The starting design was a 92-residue minibinder that laid its β-sheet across a surface made mostly of loops on the chi subunit of DNA polymerase III from Pseudomonadota. All structures and outcomes described here were predicted by computation, and none was tested experimentally.

Target sequence: MTQIDFYTHAEDKLQTACTLAGKAMAIDLRVLMLTADTAMAARIDQLLWNYPATAFIPHCRFGDPLADVTPVIIDHRADQMMANGPHDDLLVNLCSDCPPIFSRFQRVIEIVGMDDDDRQLARERFRFYRDRGYEIRTHDIGKMSGKGSGGDGGNGAVRHEE

Starting binder sequence: EEFERRADPDRPPRLPADAEVKVERMSDRASGELKLYVFVRYRGVKFALVAERLSPNTLRLRPYEPAPENRLSRFSRRMLEQIVARAVELLR

Backbone model:
Amino acid sequence: MTQIDFYTHAEDKLQTACTLAGKAMAIDLRVLMLTADTAMAARIDQLLWNYPATAFIPHCRFGDPLADVTPVIIDHRADQMMANGPHDDLLVNLCSDCPPIFSRFQRVIEIVGMDDDDRQLARERFRFYRDRGYEIRTHDIGKMSGKGSGGDGGNGAVRHEE
Amino acid sequence: EEFERRADPDRPPRLPADAEVKVERMSDRASGELKLYVFVRYRGVKFALVAERLSPNTLRLRPYEPAPENRLSRFSRRMLEQIVARAVELLR
Repeated sequence: MTQIDFYTHAEDKLQTACTLAGKAMAIDLRVLMLTADTAMAARIDQLLWNYPATAFIPHCRFGDPLADVTPVIIDHRADQMMANGPHDDLLVNLCSDCPPIFSRFQRVIEIVGMDDDDRQLARERFRFYRDRGYEIRTHDIGKMSGKGSGGDGGNGAVRHEE
Repeated sequence: EEFERRADPDRPPRLPADAEVKVERMSDRASGELKLYVFVRYRGVKFALVAERLSPNTLRLRPYEPAPENRLSRFSRRMLEQIVARAVELLR
């Protein structure tokens, strides 16, 4: 059963995604980072060359001949889905909705930024998972960094740190 | 094709500034066997090498065979020596 993890109050969603992908790689998870479009995929690809600054995260785009052995794969949402991708451990969702393939993964990471529109879209994704009975964990990055949380408390989930 | 080299523990690796090396242990998808991979980024090109650790300072490198452009001949001998030295350092 897919485990859903929401990381909320991210100051920079793309940097947060890269940090979490690196942590997942460090514990031998194979990661798919799914973006909304090709422009975002290019931004993530470029960011992973240098971020986090103390780490080199091996990555490539979907379809690369090295994909089967590369721990982090980047792809973008398209009409025909990536049902045949080599990785099924962790999905990092950078789309505004829940991609249909999410249930093929052992774990899904959702990231919620500081913007109100992004928060509203994230509430819709949270409701989607909750209504279907998935286990959801919430991690408030702002609270962990000492920043004040404006949390609306809409999920009702028990807070815990990871 | 393969490249076998014993790294000198007293000599730090000297990779070009535009080269990065990462070592990871990953389960092979087909066999489930835990394998050691050496990932290299050099001049915008990505490589995956399969490594066998023969002793604490000695690695045997082979290219990841399913990727036909991924060949050891893309590196000079000196570059392969520095890749091994860096990989051994990371494995400590």

Binder M26, Y37, F39 and Y64 gathered around target V69, while binder E20, K22, R41 and K46 covered the patch formed by target W49, F56 and P58. Each variant was made from the best design so far, termed the working design.

F47->Y added a hydroxyl to a residue of binder strand 4 that had no steady contact with the target. Predicted binding decreased. The variant could not be placed confidently on the target, so contacts offered no explanation.

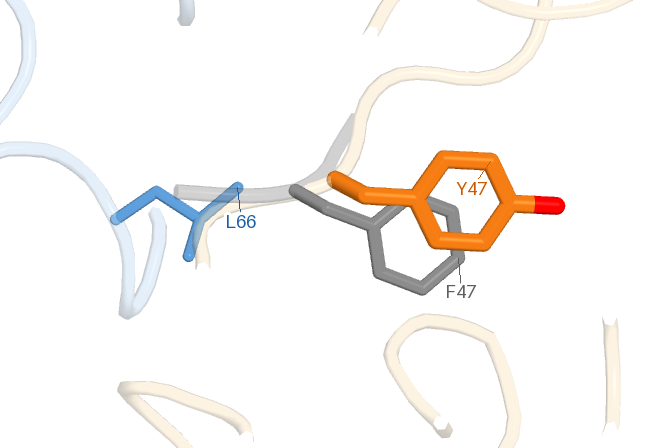
F47->Y is shown near target L66, with the old side chain gray, the new one orange and the target blue. Only one of the repeated predictions is pictured each time, with dashes for its possible hydrogen bonds; a bond that most other predictions lack is treated as absent in the text.

F47->I exchanged the same ring for a branched aliphatic side chain. The mutation was a predicted loss for binding. Again no reliable pose emerged, suggesting that hydrophobicity alone was insufficient here.

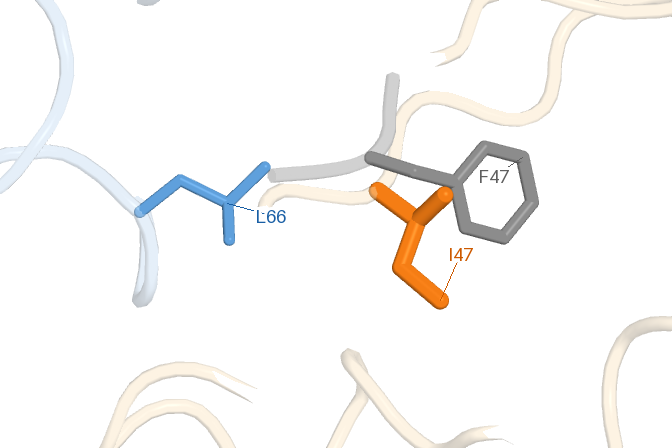
F47->I is shown near target L66.

F47->S put a small polar residue at this position. Its modelled binding was judged worse than the working design's, and its placement was uncertain. The three results suggested that phenylalanine supported the binder's own fold.

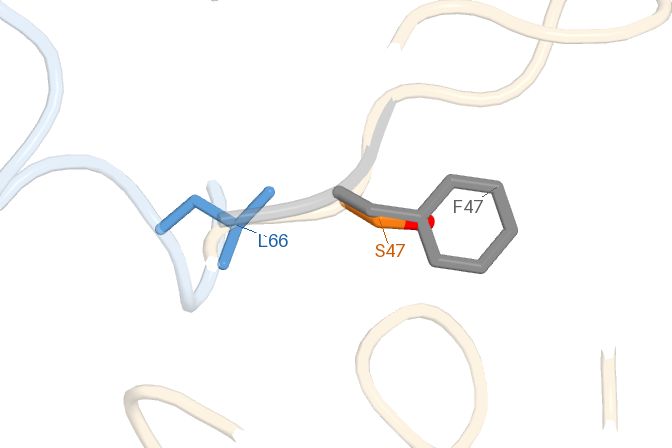
F47->S is laid onto the earlier design's pose, near target L66.

D28->Q lengthened and neutralized a residue of binder strand 2 that only grazed target R30. Computed binding fell. With no dependable pose, the cause remained unclear, and the starting design was retained.

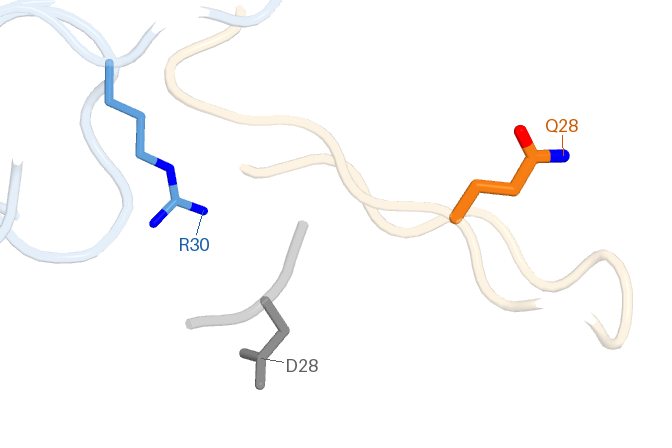
Binder D28->Q is laid onto the earlier design's pose, near target R30.

E24->A removed a carboxylate on binder strand 2 that lay close to the similarly charged target D28. It was a large predicted gain and became the working design. A24 packed against target P58, and the pose shifted. Binder E20 left target F56 to hydrogen-bond with W49, binder K22 traded target P58 for W49, and binder M26 lost target R30. Relief of charge repulsion was the likely cause, perhaps helped by the smaller side chain.

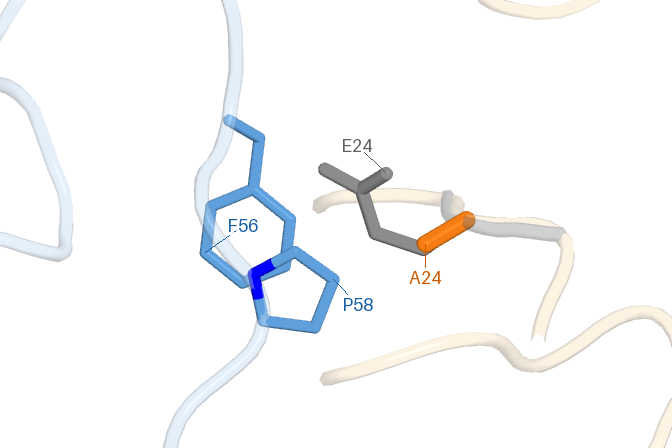
E24->A is shown with target F56 and P58, with the old binder laid onto the new pose.

K22->A shortened the nearby binder lysine, which now rested on target W49 and F56. Modelled binding was judged better, and the mutation was kept. A22 met target F56 and P58 in another shifted pose. Binder E20 returned from target W49 to F56, binder M26 regained target R30, and binder A24 left target P58. A small nonpolar residue probably let the sheet settle more closely over the two rings.

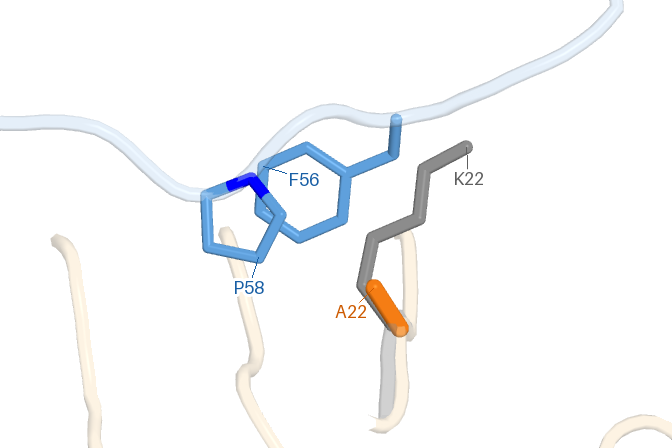
K22->A is shown with target F56 and P58, with the old binder laid onto the new pose.

M26->L altered a binder strand 2 residue that lay against target R30, V69, T70 and P71. Predicted binding was essentially unchanged, so methionine stayed. Leucine reached only R30 and V69, while binder R29 gained a salt bridge to target D88, possibly offsetting the reduced packing.

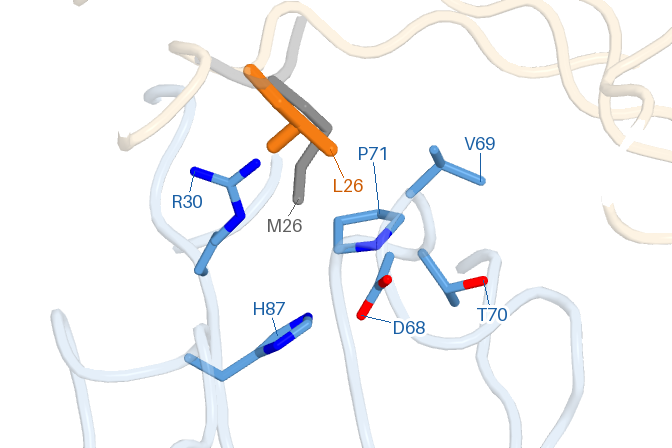
M26->L is shown with target R30, D68, V69, T70, P71 and H87.

S27->V replaced the next binder residue, which by then only brushed target R30. The mutation was computed to be binding-neutral and was not kept. Valine found no lasting contact, suggesting that this side chain contributed little.

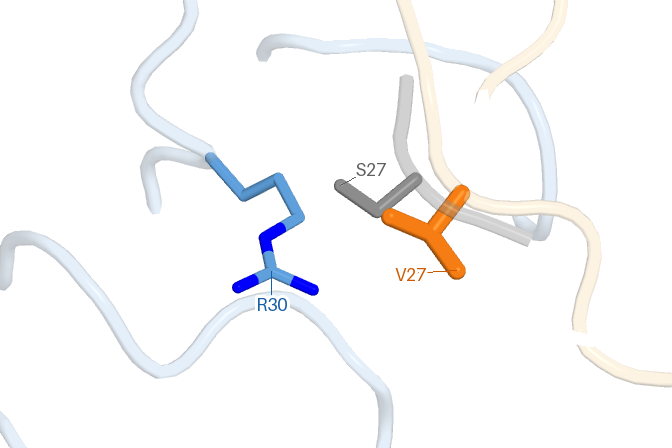
S27->V is shown with target R30.

R41->K changed a binder strand 3 residue that packed against target W49 and F56 and hydrogen-bonded to the W49 backbone. Its predicted binding was judged equivalent, and arginine remained. Lysine reproduced these contacts, so either long cationic side chain appeared adequate.

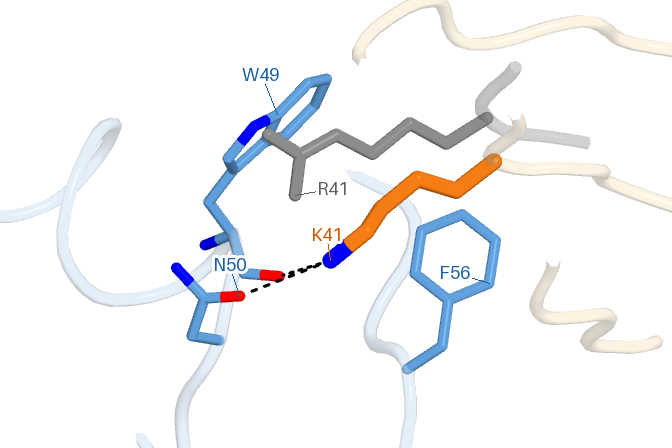
R41->K is shown with target W49, N50 and F56.

F39->W enlarged the ring on binder strand 3 that sat on target P58, V69, T70 and P71. No clear change in binding was predicted, and phenylalanine was retained. Tryptophan added target F56, L66 and a hydrogen bond to the V69 backbone but lost P71, while binder R25 reached target D28. Phenylalanine may already have supplied most of the useful burial.

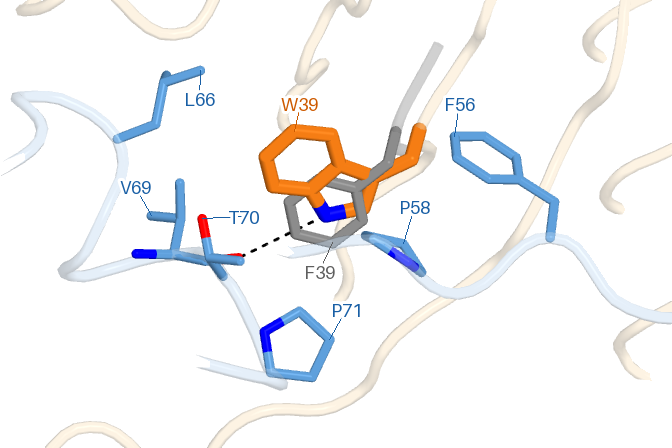
F39->W is shown with target F56, P58, L66, V69, T70 and P71.

E20->R reversed the charge of a binder strand 2 residue lying against target F56. This was a modelled gain for binding and was carried forward. Arginine kept that contact and hydrogen-bonded to the backbone of target W49 and A55, although binder R41 lost its own bond to W49. Binder L34 also reached target D28, and binder K46 engaged target D64 and L66. The gain plausibly arose because arginine can donate hydrogen bonds to backbone carbonyls, which glutamate cannot.

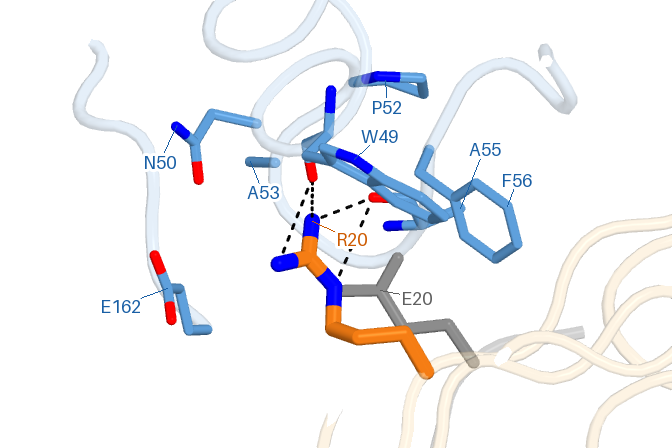
E20->R is shown with target residues including W49, N50, P52, A53, A55 and F56.

M26->K introduced a charge where the binder methionine touched target R30, V69, T70 and P71. Computed binding was judged worse than the working design's. Lysine made only a hydrogen bond to the target D68 backbone. Binder R25 and R41 gained polar contacts, but binder R20, S27 and L34 each lost an interaction. Loss of nonpolar packing was the likely cost.

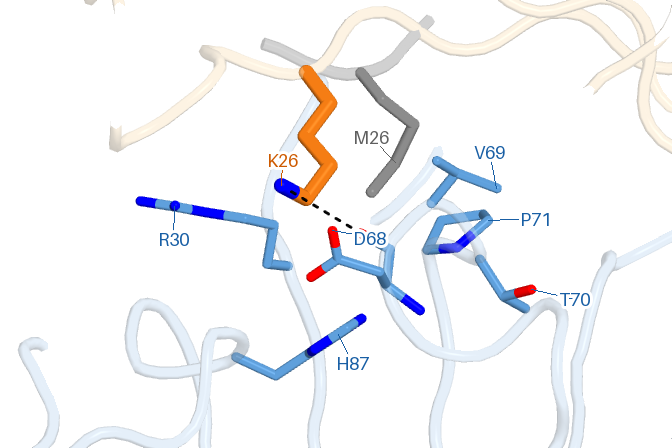
M26->K is shown with target R30, D68, V69, T70, P71 and H87.

M26->G removed that same side chain altogether. The predicted result was a decrease in binding. Glycine made no stable target contact, binder R20 lost its bond to target W49, and binder L34 parted from target D28. This again pointed to a need for nonpolar bulk, although glycine may also have loosened the strand.

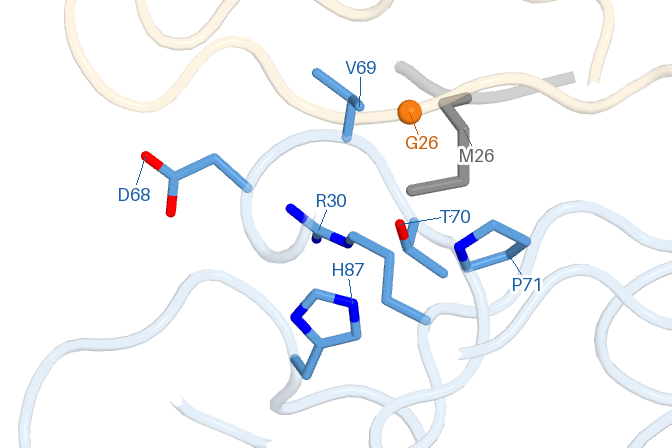
M26->G is shown with target R30, D68, V69, T70, P71 and H87.

K46->M replaced a lysine on binder strand 4 that touched target W49 and L66, hydrogen-bonded to the H59 backbone and formed a salt bridge with D64. The mutation was a predicted gain and entered the working design. Methionine gave up the polar interactions and lay against target W49, F56 and P58. Covering these rings with a flexible, uncharged side chain was apparently worth more than the lost bonds.

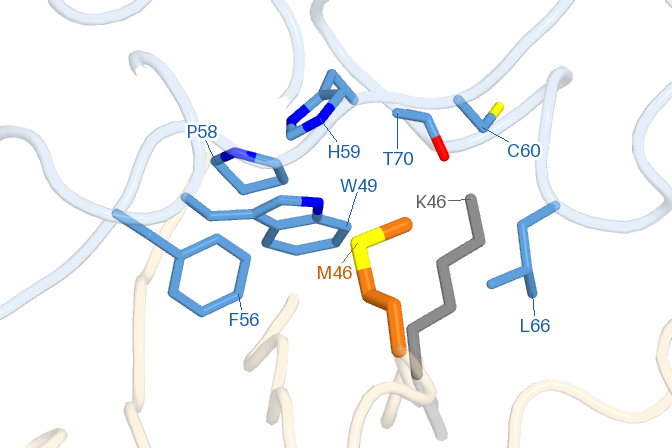
K46->M is shown with target W49, F56, P58, H59, C60, L66 and T70.

A22->L added bulk where the binder alanine met target F56 and P58. Its modelled binding was judged worse, and alanine stayed. Leucine kept both contacts and reached target M25, but binder A24 lost the packing it now had against target M25 and P71, and binder M46 lost target F56. Like the original lysine, leucine probably took up room that its neighbors needed.

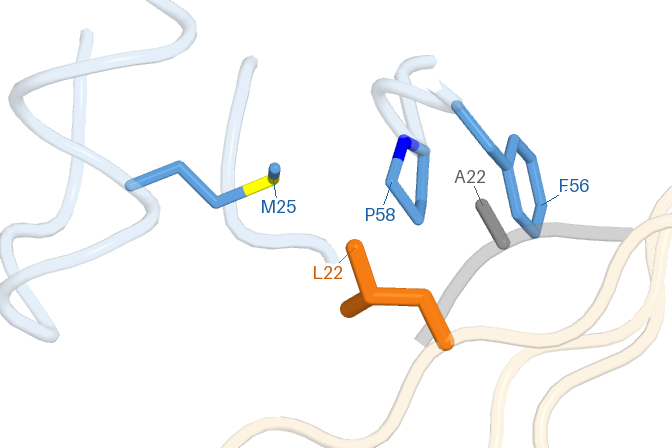
A22->L is shown with target M25, F56 and P58.

M26->L was tried again with binder R20 and M46 in place and the methionine still on target R30, V69, T70 and P71. Computed binding showed no appreciable change, and the mutation was not adopted. This time leucine preserved all those contacts, consistent with either nonpolar residue suiting the site.

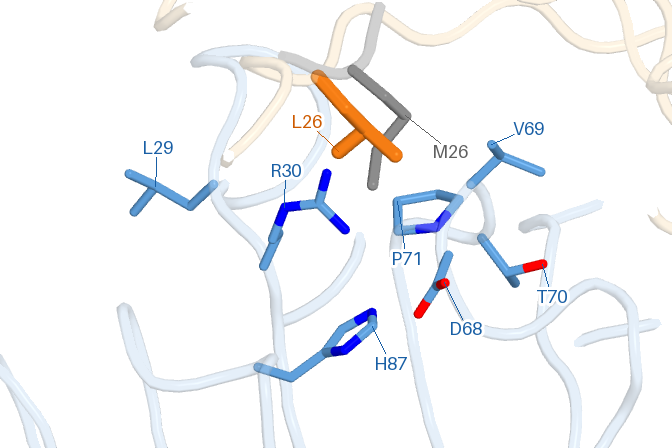
M26->L is shown with target L29, R30, D68, V69, T70, P71 and H87.

R86->K altered a residue on the binder's helix that hydrogen-bonded to the backbone of target T54. It was predicted to be binding-neutral, and arginine was kept. Lysine also hydrogen-bonded to T54 and rested against it, apparently an even exchange.

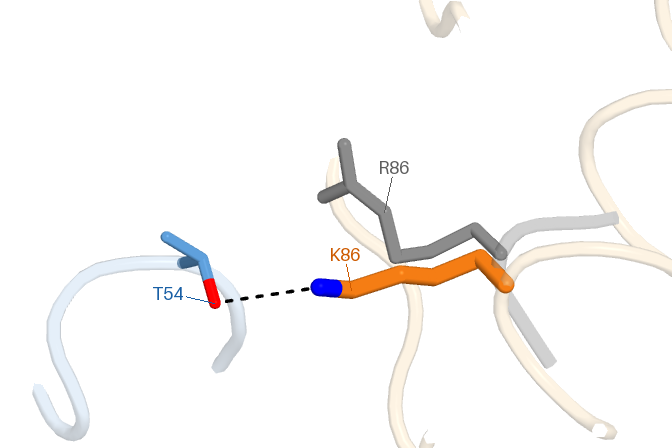
R86->K is shown with target T54.

The best design overall carried E20->R/K22->A/E24->A/K46->M. Its interface was modelled with confidence, and its predicted binding was far better than that of the starting design.

Final binder sequence: EEFERRADPDRPPRLPADARVAVARMSDRASGELKLYVFVRYRGVMFALVAERLSPNTLRLRPYEPAPENRLSRFSRRMLEQIVARAVELLR

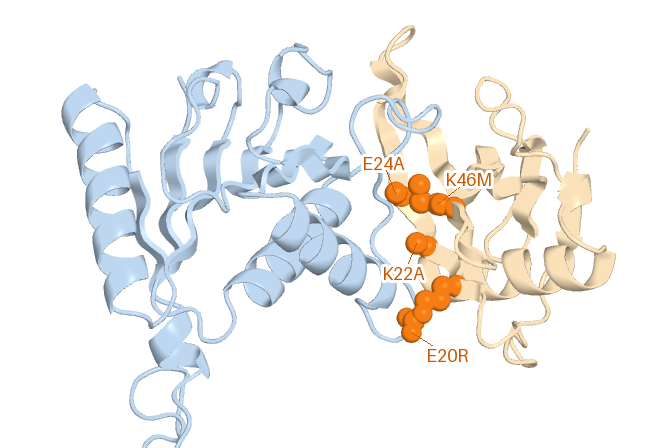
The final complex is shown with the target pale blue, the binder pale orange and the side chains that differ from the start as orange spheres.

For this target, the predictions favored a sheet with a largely nonpolar face spanning two adjoining patches. Over target W49, F56 and P58, they preferred methionine to lysine at binder position 46 and alanine at positions 22 and 24. Beside these, they favored arginine at binder position 20, which in the final model hydrogen-bonded to the backbone of target P52, A53 and A55. Over target V69, T70 and P71, they accepted methionine or leucine at binder position 26 and phenylalanine or tryptophan at 39. Binder Y37 and Y64 also covered V69 but were not varied. Arginine and lysine served about equally at binder positions 41 and 86.

The predictions disfavored an acidic residue at binder position 24 near target D28, larger side chains at binder position 22, and lysine or glycine at 26. They also favored leaving binder F47 and D28 in place, even though these made little or no contact with the target.